Student: What is the target, and where does the binder sit?

Tutor: It is the bacterial UPF0102 protein D6731_10985. The site centers on a strand, takes in nearby helices and loops, and mixes many arginines with nonpolar side chains.

Student: Here is the target sequence: MDLGRYGEDAALAAARARGARLLARNWRTRRGELDLVLDEGGVVVFVEVKARRGRSHGTGLQAVTPKKQRRLLRAAHAFLSATARCPDATPCRFDVAEVDGDGAVRWVEGAFTG

And here is the starting design, a 93-residue minibinder: DKKKLIKLLKKLVKTMRKEAKKRGKDTEDIREDIDAIEDNVKEALRMVEEGSPEANSQMLFIFQALDVNPDLRELLPKKLKKDVKKAIKEIKQ

Computed backbone of the complex, before any changes:
């Protein structure tokens, strides 16, 4: 069973229910990896998906380390440039989605900034 | 149609690897760039197999990323460079 893809599917379903569209999935660059890239109302949303097996009562999302944040920022810039978007002019944000083993999604908008 | 695009993407990866080694440009950076493209192709294939409507946009972004990376693009024969630009135009239509 691919727990990473299960969590991504759950996060994507939650995002679509909010009106977001998938742009790219598991996007890889030399600078880093992007789990989900969404378009939500003209904002490009980069989502880091945290998947957990089993039920959890914890509400603490695992923080994205500063090193991981820098890697994600570089990967996002590469994505925007490669897809004919102007990184300086394209509204974007970084979200975290935590998915429990039962498919419940906890979403944190703007989990970090560049 | 989608199978044709995946086949082209796989050929591009193989060709870039072969040409990088042949021309002595097989640096760690070039290998990492090619590996990233290959991983994106594998995801695009998974999306095609799952019937994801975004499979075409995923493939479009792969072709675009390759086309704008001069280190990778220079590894391609002229014919394949033209094939990349054709694929981009076809998907956008």

Tutor: Every structure and change in binding we discuss is computed, not measured. Each variant is built from and compared with the reference, the best design so far.

Student: Take binder Ala36 to Lys with Glu54 to Lys. Ala36, in the second helix, lies against target Arg28 and Thr29. Glu54, in the following loop, forms a salt bridge with target Arg16 and touches Leu22.

Tutor: Predicted binding is greatly reduced, and no reliable complex emerges. Both lysines would bring positive charge toward arginines, so repulsion is plausible.

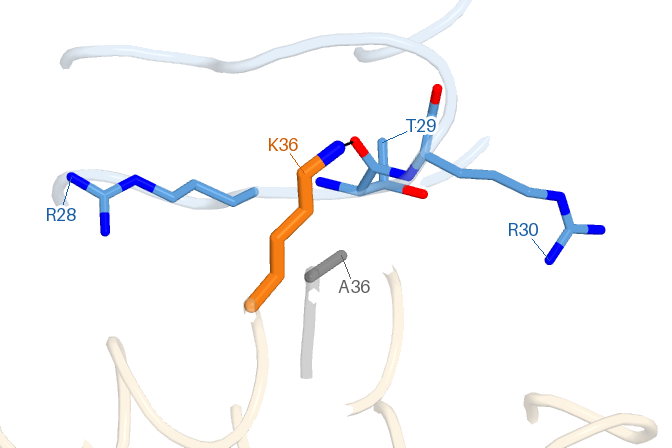
Binder Ala36 to Lys near target Arg28, Thr29 and Arg30, with the old side chain gray, the new one orange and target residues blue. The close-ups each come from a single predicted structure, whose polar contacts are dashed; a bond that most other predictions lack is treated as absent in the text.

Student: What about Asn40 to Val with Glu43 to Lys, both in the second helix? Asn40 touches target Trp27 and Arg28 and hydrogen-bonds to the Arg28 backbone. Glu43 pairs with target Arg5 and Arg25 and hydrogen-bonds to Asn26.

Tutor: This ranks far lower, with no dependable placement. Valine's side chain cannot hydrogen-bond, and lysine reverses a charge beside arginines. Either could be responsible.

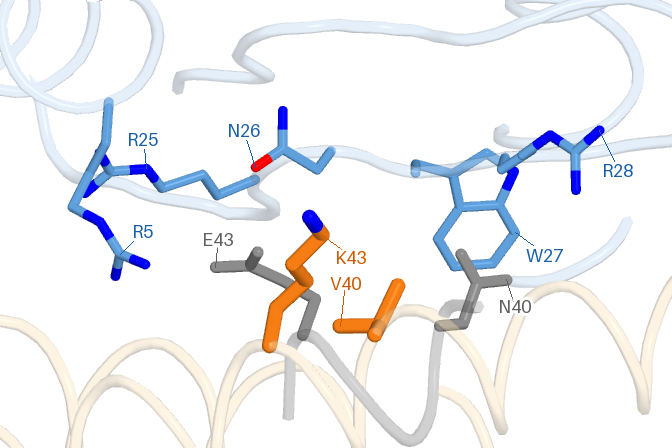
Binder Glu43 to Lys and Asn40 to Val, with target Arg5 and Arg25 through Arg28.

Student: And Glu32 to Lys with Asn40 to Thr? Glu32 rests against target Arg30, while Asn40 reaches the Arg28 backbone.

Tutor: The pair is expected to hurt badly, and the binder's position is uncertain. Threonine is polar but perhaps too short to replace asparagine, and Lys32 may repel Arg30.

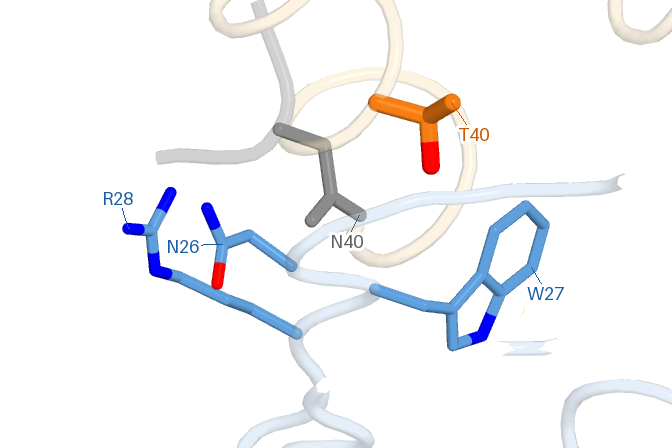
Binder Asn40 to Thr, with target Asn26, Trp27 and Arg28.

Student: Consider Glu54 to Ile with Gln64 to Ala. Glu54 pairs with target Arg16, and Gln64, in the third helix, grazes target Ala82 and Thr83.

Tutor: The variant underperforms severely in silico. Ile54 touches target Leu22 and Ala24, and Ala64 only brushes Ala82. The Arg16 salt bridge disappears, as do binder Glu43's pairing with target Arg25 and binder Ser57's hydrogen bond. Nonpolar contact seems a poor exchange here.

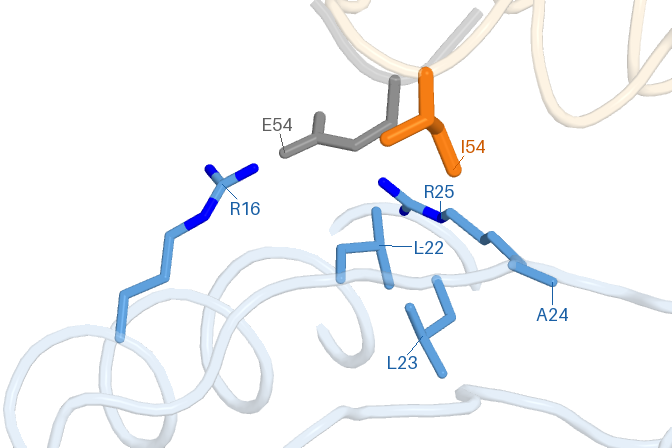
Binder Glu54 to Ile, with target Arg16 and Leu22 through Arg25.

Student: How about Met47 to Gln with Glu54 to Asp? Met47, in the second helix, skims target Arg5, Leu22 and Arg25. Glu54 contacts target Arg16 and Leu22.

Tutor: Predicted binding is improved, and this becomes the reference. Asp54 keeps the salt bridge and the Leu22 contact, while Gln47 remains marginal. Binder Gln58 loses contact with target Trp27. Nothing in these contacts clearly explains the gain.

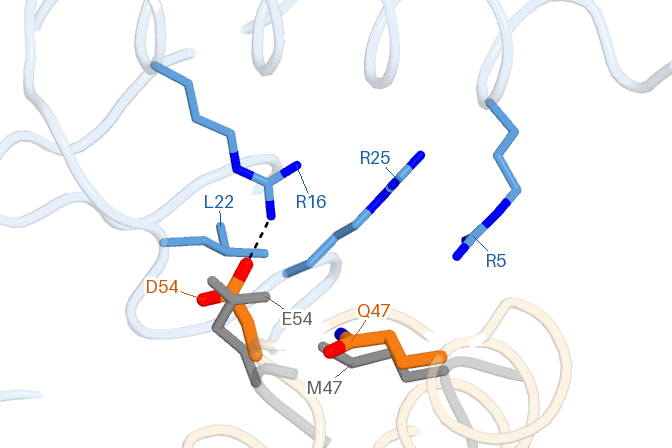
Binder Glu54 to Asp and Met47 to Gln, with target Arg5, Arg16, Leu22 and Arg25.

Student: Suppose we make Glu43 to Lys and Glu50 to Lys. Both second-helix glutamates form salt bridges with target Arg5.

Tutor: That is computed to be highly unfavorable. Lys43 finds target Glu33 and the Asn26 backbone, but neither lysine can pair with Arg5, and Lys50 puts a like charge beside it. The new partners apparently fail to compensate.

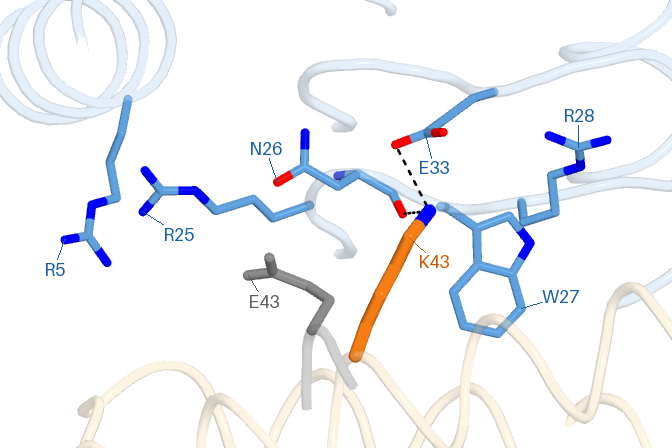
Binder Glu43 to Lys, with target Arg5, Arg25 through Arg28, and Glu33.

Student: What of Glu32 to Leu with Glu43 to Ser? Glu32 touches target Arg30, and Glu43 engages target Arg5, Arg25 and Asn26.

Tutor: It ranks much lower. Leu32 makes no lasting contact, and Ser43 only hydrogen-bonds to the target's Arg25 backbone. Serine may be too small to cover the surface glutamate did.

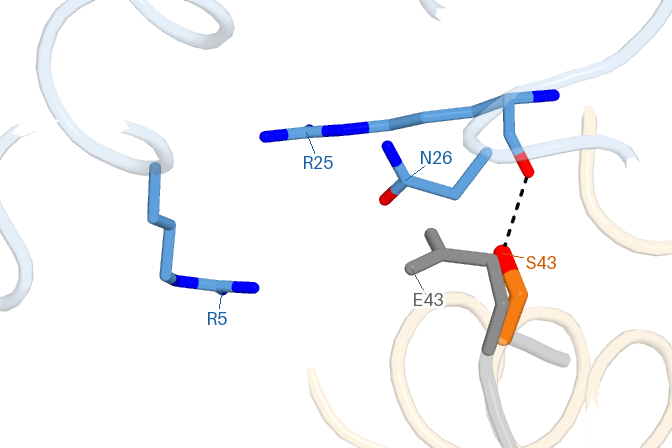
Binder Glu43 to Ser, with target Arg5, Arg25 and Asn26.

Student: Now the loop edits Ser52 to Asp and Asp54 to Ile. Ser52 has no consistent partner, while Asp54 pairs with target Arg16.

Tutor: Predicted binding is reduced. Ile54 lies against target Leu22 and Leu23, and Asp52 finds no partner. As with the earlier isoleucine, losing the Arg16 salt bridge is a likely cost.

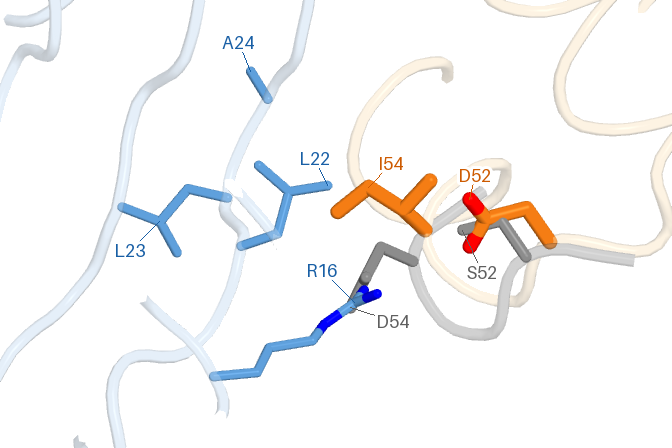
Binder Asp54 to Ile and Ser52 to Asp, with target Arg16, Leu22, Leu23 and Ala24.

Student: Take Asp33 to Lys with Ser57 to Leu. Asp33, in the second helix, pairs with target Arg30. Ser57, in the third, hydrogen-bonds to the target's Leu23 backbone.

Tutor: The variant falls far below the reference in silico, without a trustworthy pose. Lysine could turn attraction into repulsion, and leucine adds bulk with no side-chain hydrogen bond. Their effects cannot be separated.

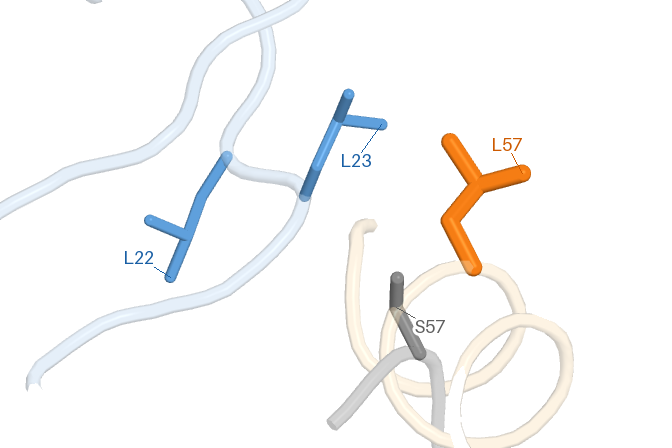
Binder Ser57 to Leu, with target Leu22 and Leu23.

Student: And Asn40 to Val with Glu50 to Tyr? Asn40 bonds to the target's Arg28 backbone, and Glu50 pairs with target Arg5.

Tutor: A large loss of binding is predicted, and the docking is unresolved. Neither replacement can reproduce the original interaction, which probably matters.

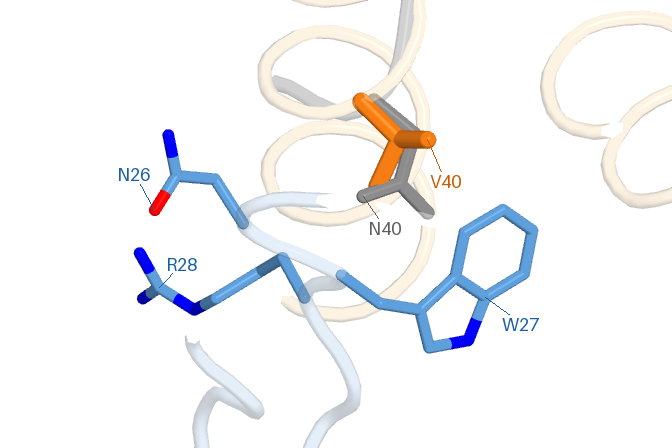
Binder Asn40 to Val, laid onto the reference pose, with target Asn26, Trp27 and Arg28.

Student: What about Arg46 to Asn with Gln64 to Glu? Arg46, in the second helix, touches target Arg5 despite their like charges. Gln64 grazes target Ala82 and Thr83.

Tutor: Predicted binding is essentially unchanged, so the reference stays. Asn46 hardly reaches Arg5, and Glu64 settles against Thr83. Relieving the repulsion may be offset by lost contact, or both positions may matter little.

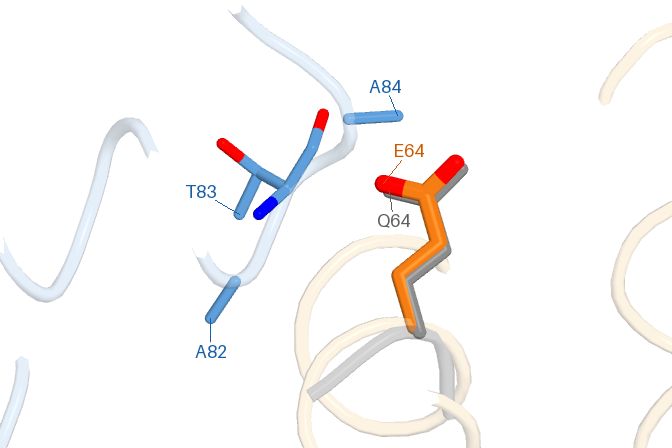
Binder Gln64 to Glu, with target Ala82, Thr83 and Ala84.

Student: Consider Ser52 to Asp with Ser57 to Asn. Ser52 has no regular contact, and Ser57 bonds to the target's Leu23 backbone.

Tutor: This outperforms the reference in silico and replaces it. Asp52 pairs with target Arg16, while Asn57 bonds to the Leu22 backbone and touches Leu23. Binder Pro53 now meets Arg16, and binder Asp54 also bonds to the Leu22 backbone. The whole loop seems better seated, though neither edit can take sole credit.

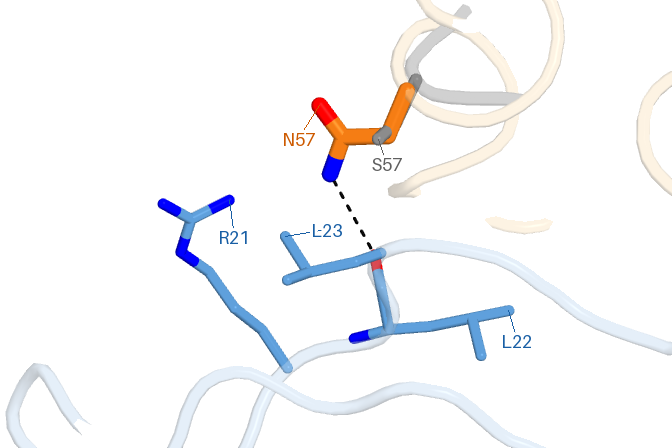
Binder Ser57 to Asn, with target Arg21, Leu22 and Leu23.

Student: How about Asn40 to Asp with Gln58 to Arg? Asn40 bonds to the target's Arg28 backbone. Gln58, in the third helix, bonds to the Arg25 backbone and touches Ala24 and Trp27.

Tutor: They are computed to be strongly unfavorable, leaving no convincing pose. Aspartate has asparagine's shape but lacks its hydrogen-bond donor, and arginine adds length and positive charge. Both could disturb the fit along the target's backbone.

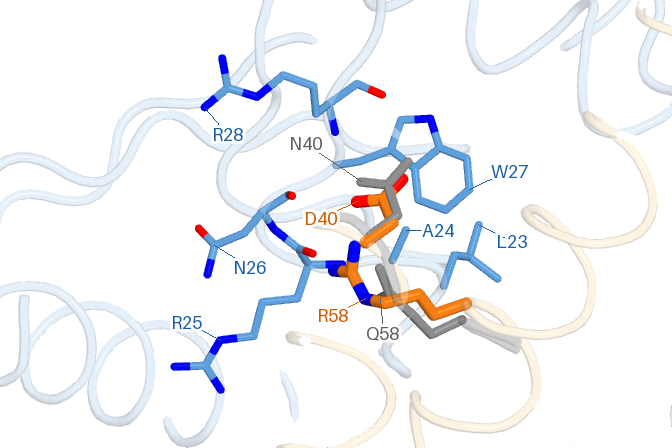
Binder Gln58 to Arg and Asn40 to Asp, laid onto the reference pose, with target Leu23 through Arg28.

Student: Suppose we make Glu43 to Trp and Pro53 to Asp. Glu43 pairs with target Arg5 and Arg25, and loop residue Pro53 rests on target Arg16.

Tutor: The ranking drops steeply. Trp43 touches target Arg25 and Asn26 and bonds to the Arg25 backbone, but Asp53 has no stable partner. Binder Asp52 loses its salt bridge, and Asp54 and Asn57 lose their backbone bonds. Proline's rigidity may have organized the loop, or tryptophan's bulk may shift the binder.

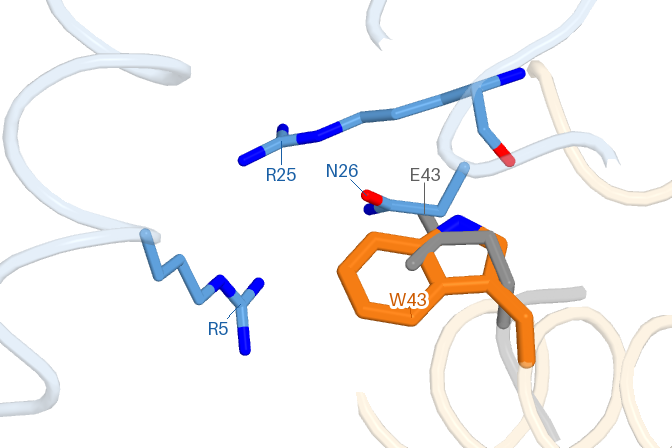
Binder Glu43 to Trp, with target Arg5, Arg25 and Asn26.

Student: And Gln47 to Tyr with Asp54 to Asn? Gln47 skims target Arg5, Leu22 and Arg25. Asp54 pairs with target Arg16 and bonds to the Leu22 backbone.

Tutor: Predicted binding is sharply reduced. Tyr47 lies against Arg25, and Asn54 bonds to the Leu23 backbone instead. Neither loop position, 52 or 54, now pairs with Arg16, and binder Glu43 loses its Arg5 salt bridge. The missing charge at 54 is a likely cause, though tyrosine may also crowd Glu43.

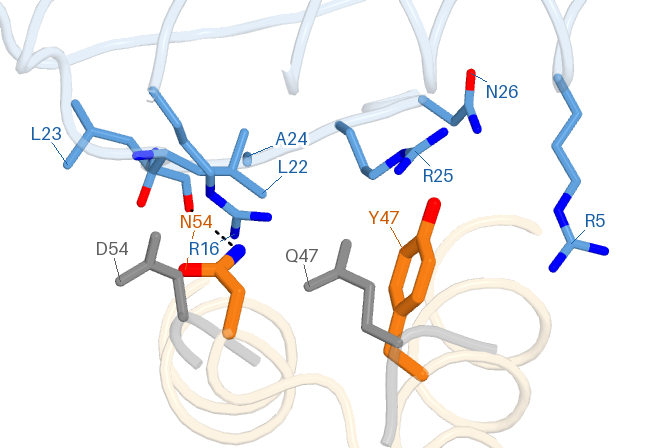
Binder Asp54 to Asn and Gln47 to Tyr, with target Arg5, Arg16 and Leu22 through Asn26.

Student: What of Glu32 to Tyr with Glu43 to Gln? Glu32 now only brushes target Arg30. Glu43 pairs with target Arg5 and Arg25 and bonds to Asn26.

Tutor: The variant ranks about level, and the reference stands. Tyr32 lies against Arg30, although binder Asp29 loses its salt bridge there. Gln43 keeps only the contact with Arg25. Size and shape may therefore matter more than negative charge at 43, unless tyrosine is offsetting a loss.

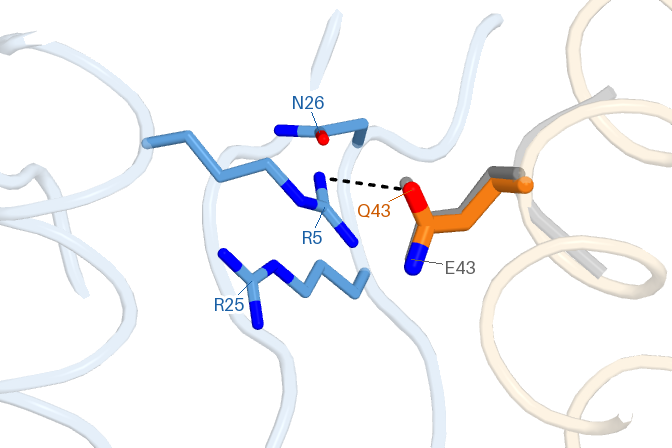
Binder Glu43 to Gln, with target Arg5, Arg25 and Asn26.

Student: Take Asn57 to Ser with Val68 to Asn. Asn57 bonds to the target's Leu22 backbone, and Val68, in the third helix, touches target Ala82.

Tutor: These are expected neither to help nor to hurt much, and are not kept. Ser57 bonds to the Leu23 backbone, and Asn68 to the Ala82 backbone. Either small polar residue appears workable at 57, hinting that Asp52 mattered in the earlier gain, though Asn68 clouds that comparison.

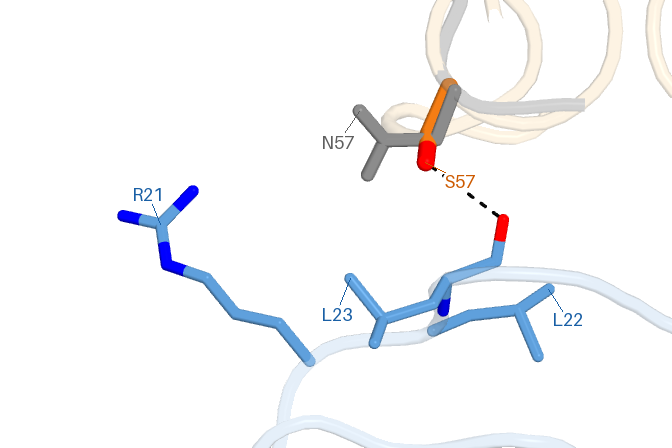
Binder Asn57 to Ser, with target Arg21, Leu22 and Leu23.

Student: What about Asp33 to Lys with Asp54 to Gln? Asp33 pairs with target Arg30, and Asp54 with target Arg16.

Tutor: The variant underperforms by a wide margin in silico, with no credible complex. It gives up charge pairing at both ends of the site, which probably explains the result.

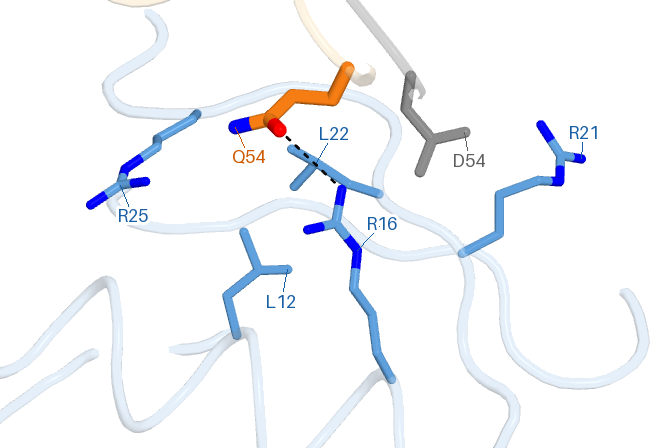
Binder Asp54 to Gln, with target Leu12, Arg16, Arg21, Leu22 and Arg25.

Student: Which design is best overall?

Tutor: The one carrying Met47 to Gln, Glu54 to Asp, Ser52 to Asp and Ser57 to Asn. It ranks higher than the start and has a confidently predicted interface.

Its sequence is: DKKKLIKLLKKLVKTMRKEAKKRGKDTEDIREDIDAIEDNVKEALRQVEEGDPDANNQMLFIFQALDVNPDLRELLPKKLKKDVKKAIKEIKQ

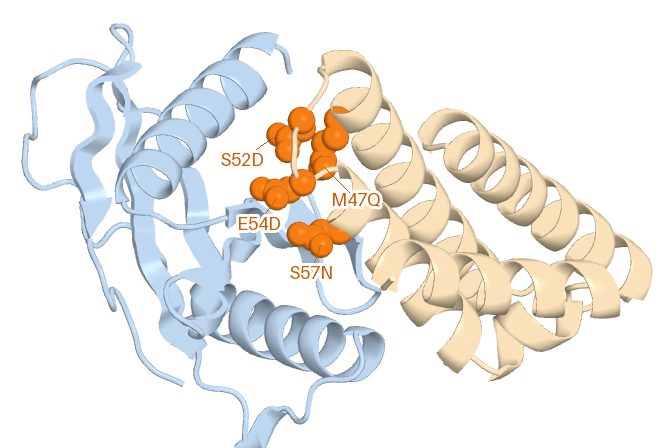
The final complex, with the target pale blue, the binder pale orange and side chains that differ from the start as orange spheres.

Student: So what does this target want from a binder?

Tutor: The predictions favor acidic side chains facing its arginines: binder Asp29 and Asp33 at Arg30, Asp39 at Arg28, Glu43 and Glu50 at Arg5, and Asp52 and Asp54 at Arg16. Position 43 also tolerates glutamine, at least alongside Tyr32.

They also favor neutral polar groups that hydrogen-bond to the target's backbone: binder Asn40, Gln58, and asparagine or serine at 57. Binder Phe61 lies against target Leu23, Trp27, Phe79 and Thr83, and binder Ile62 against Trp27, although neither position is varied here.

Because the edits come in pairs, individual blame is tentative. Still, the predictions argue against adding lysines opposite the arginines, replacing Asn40, removing the negative charge at 54, or trading backbone hydrogen bonds for bulk.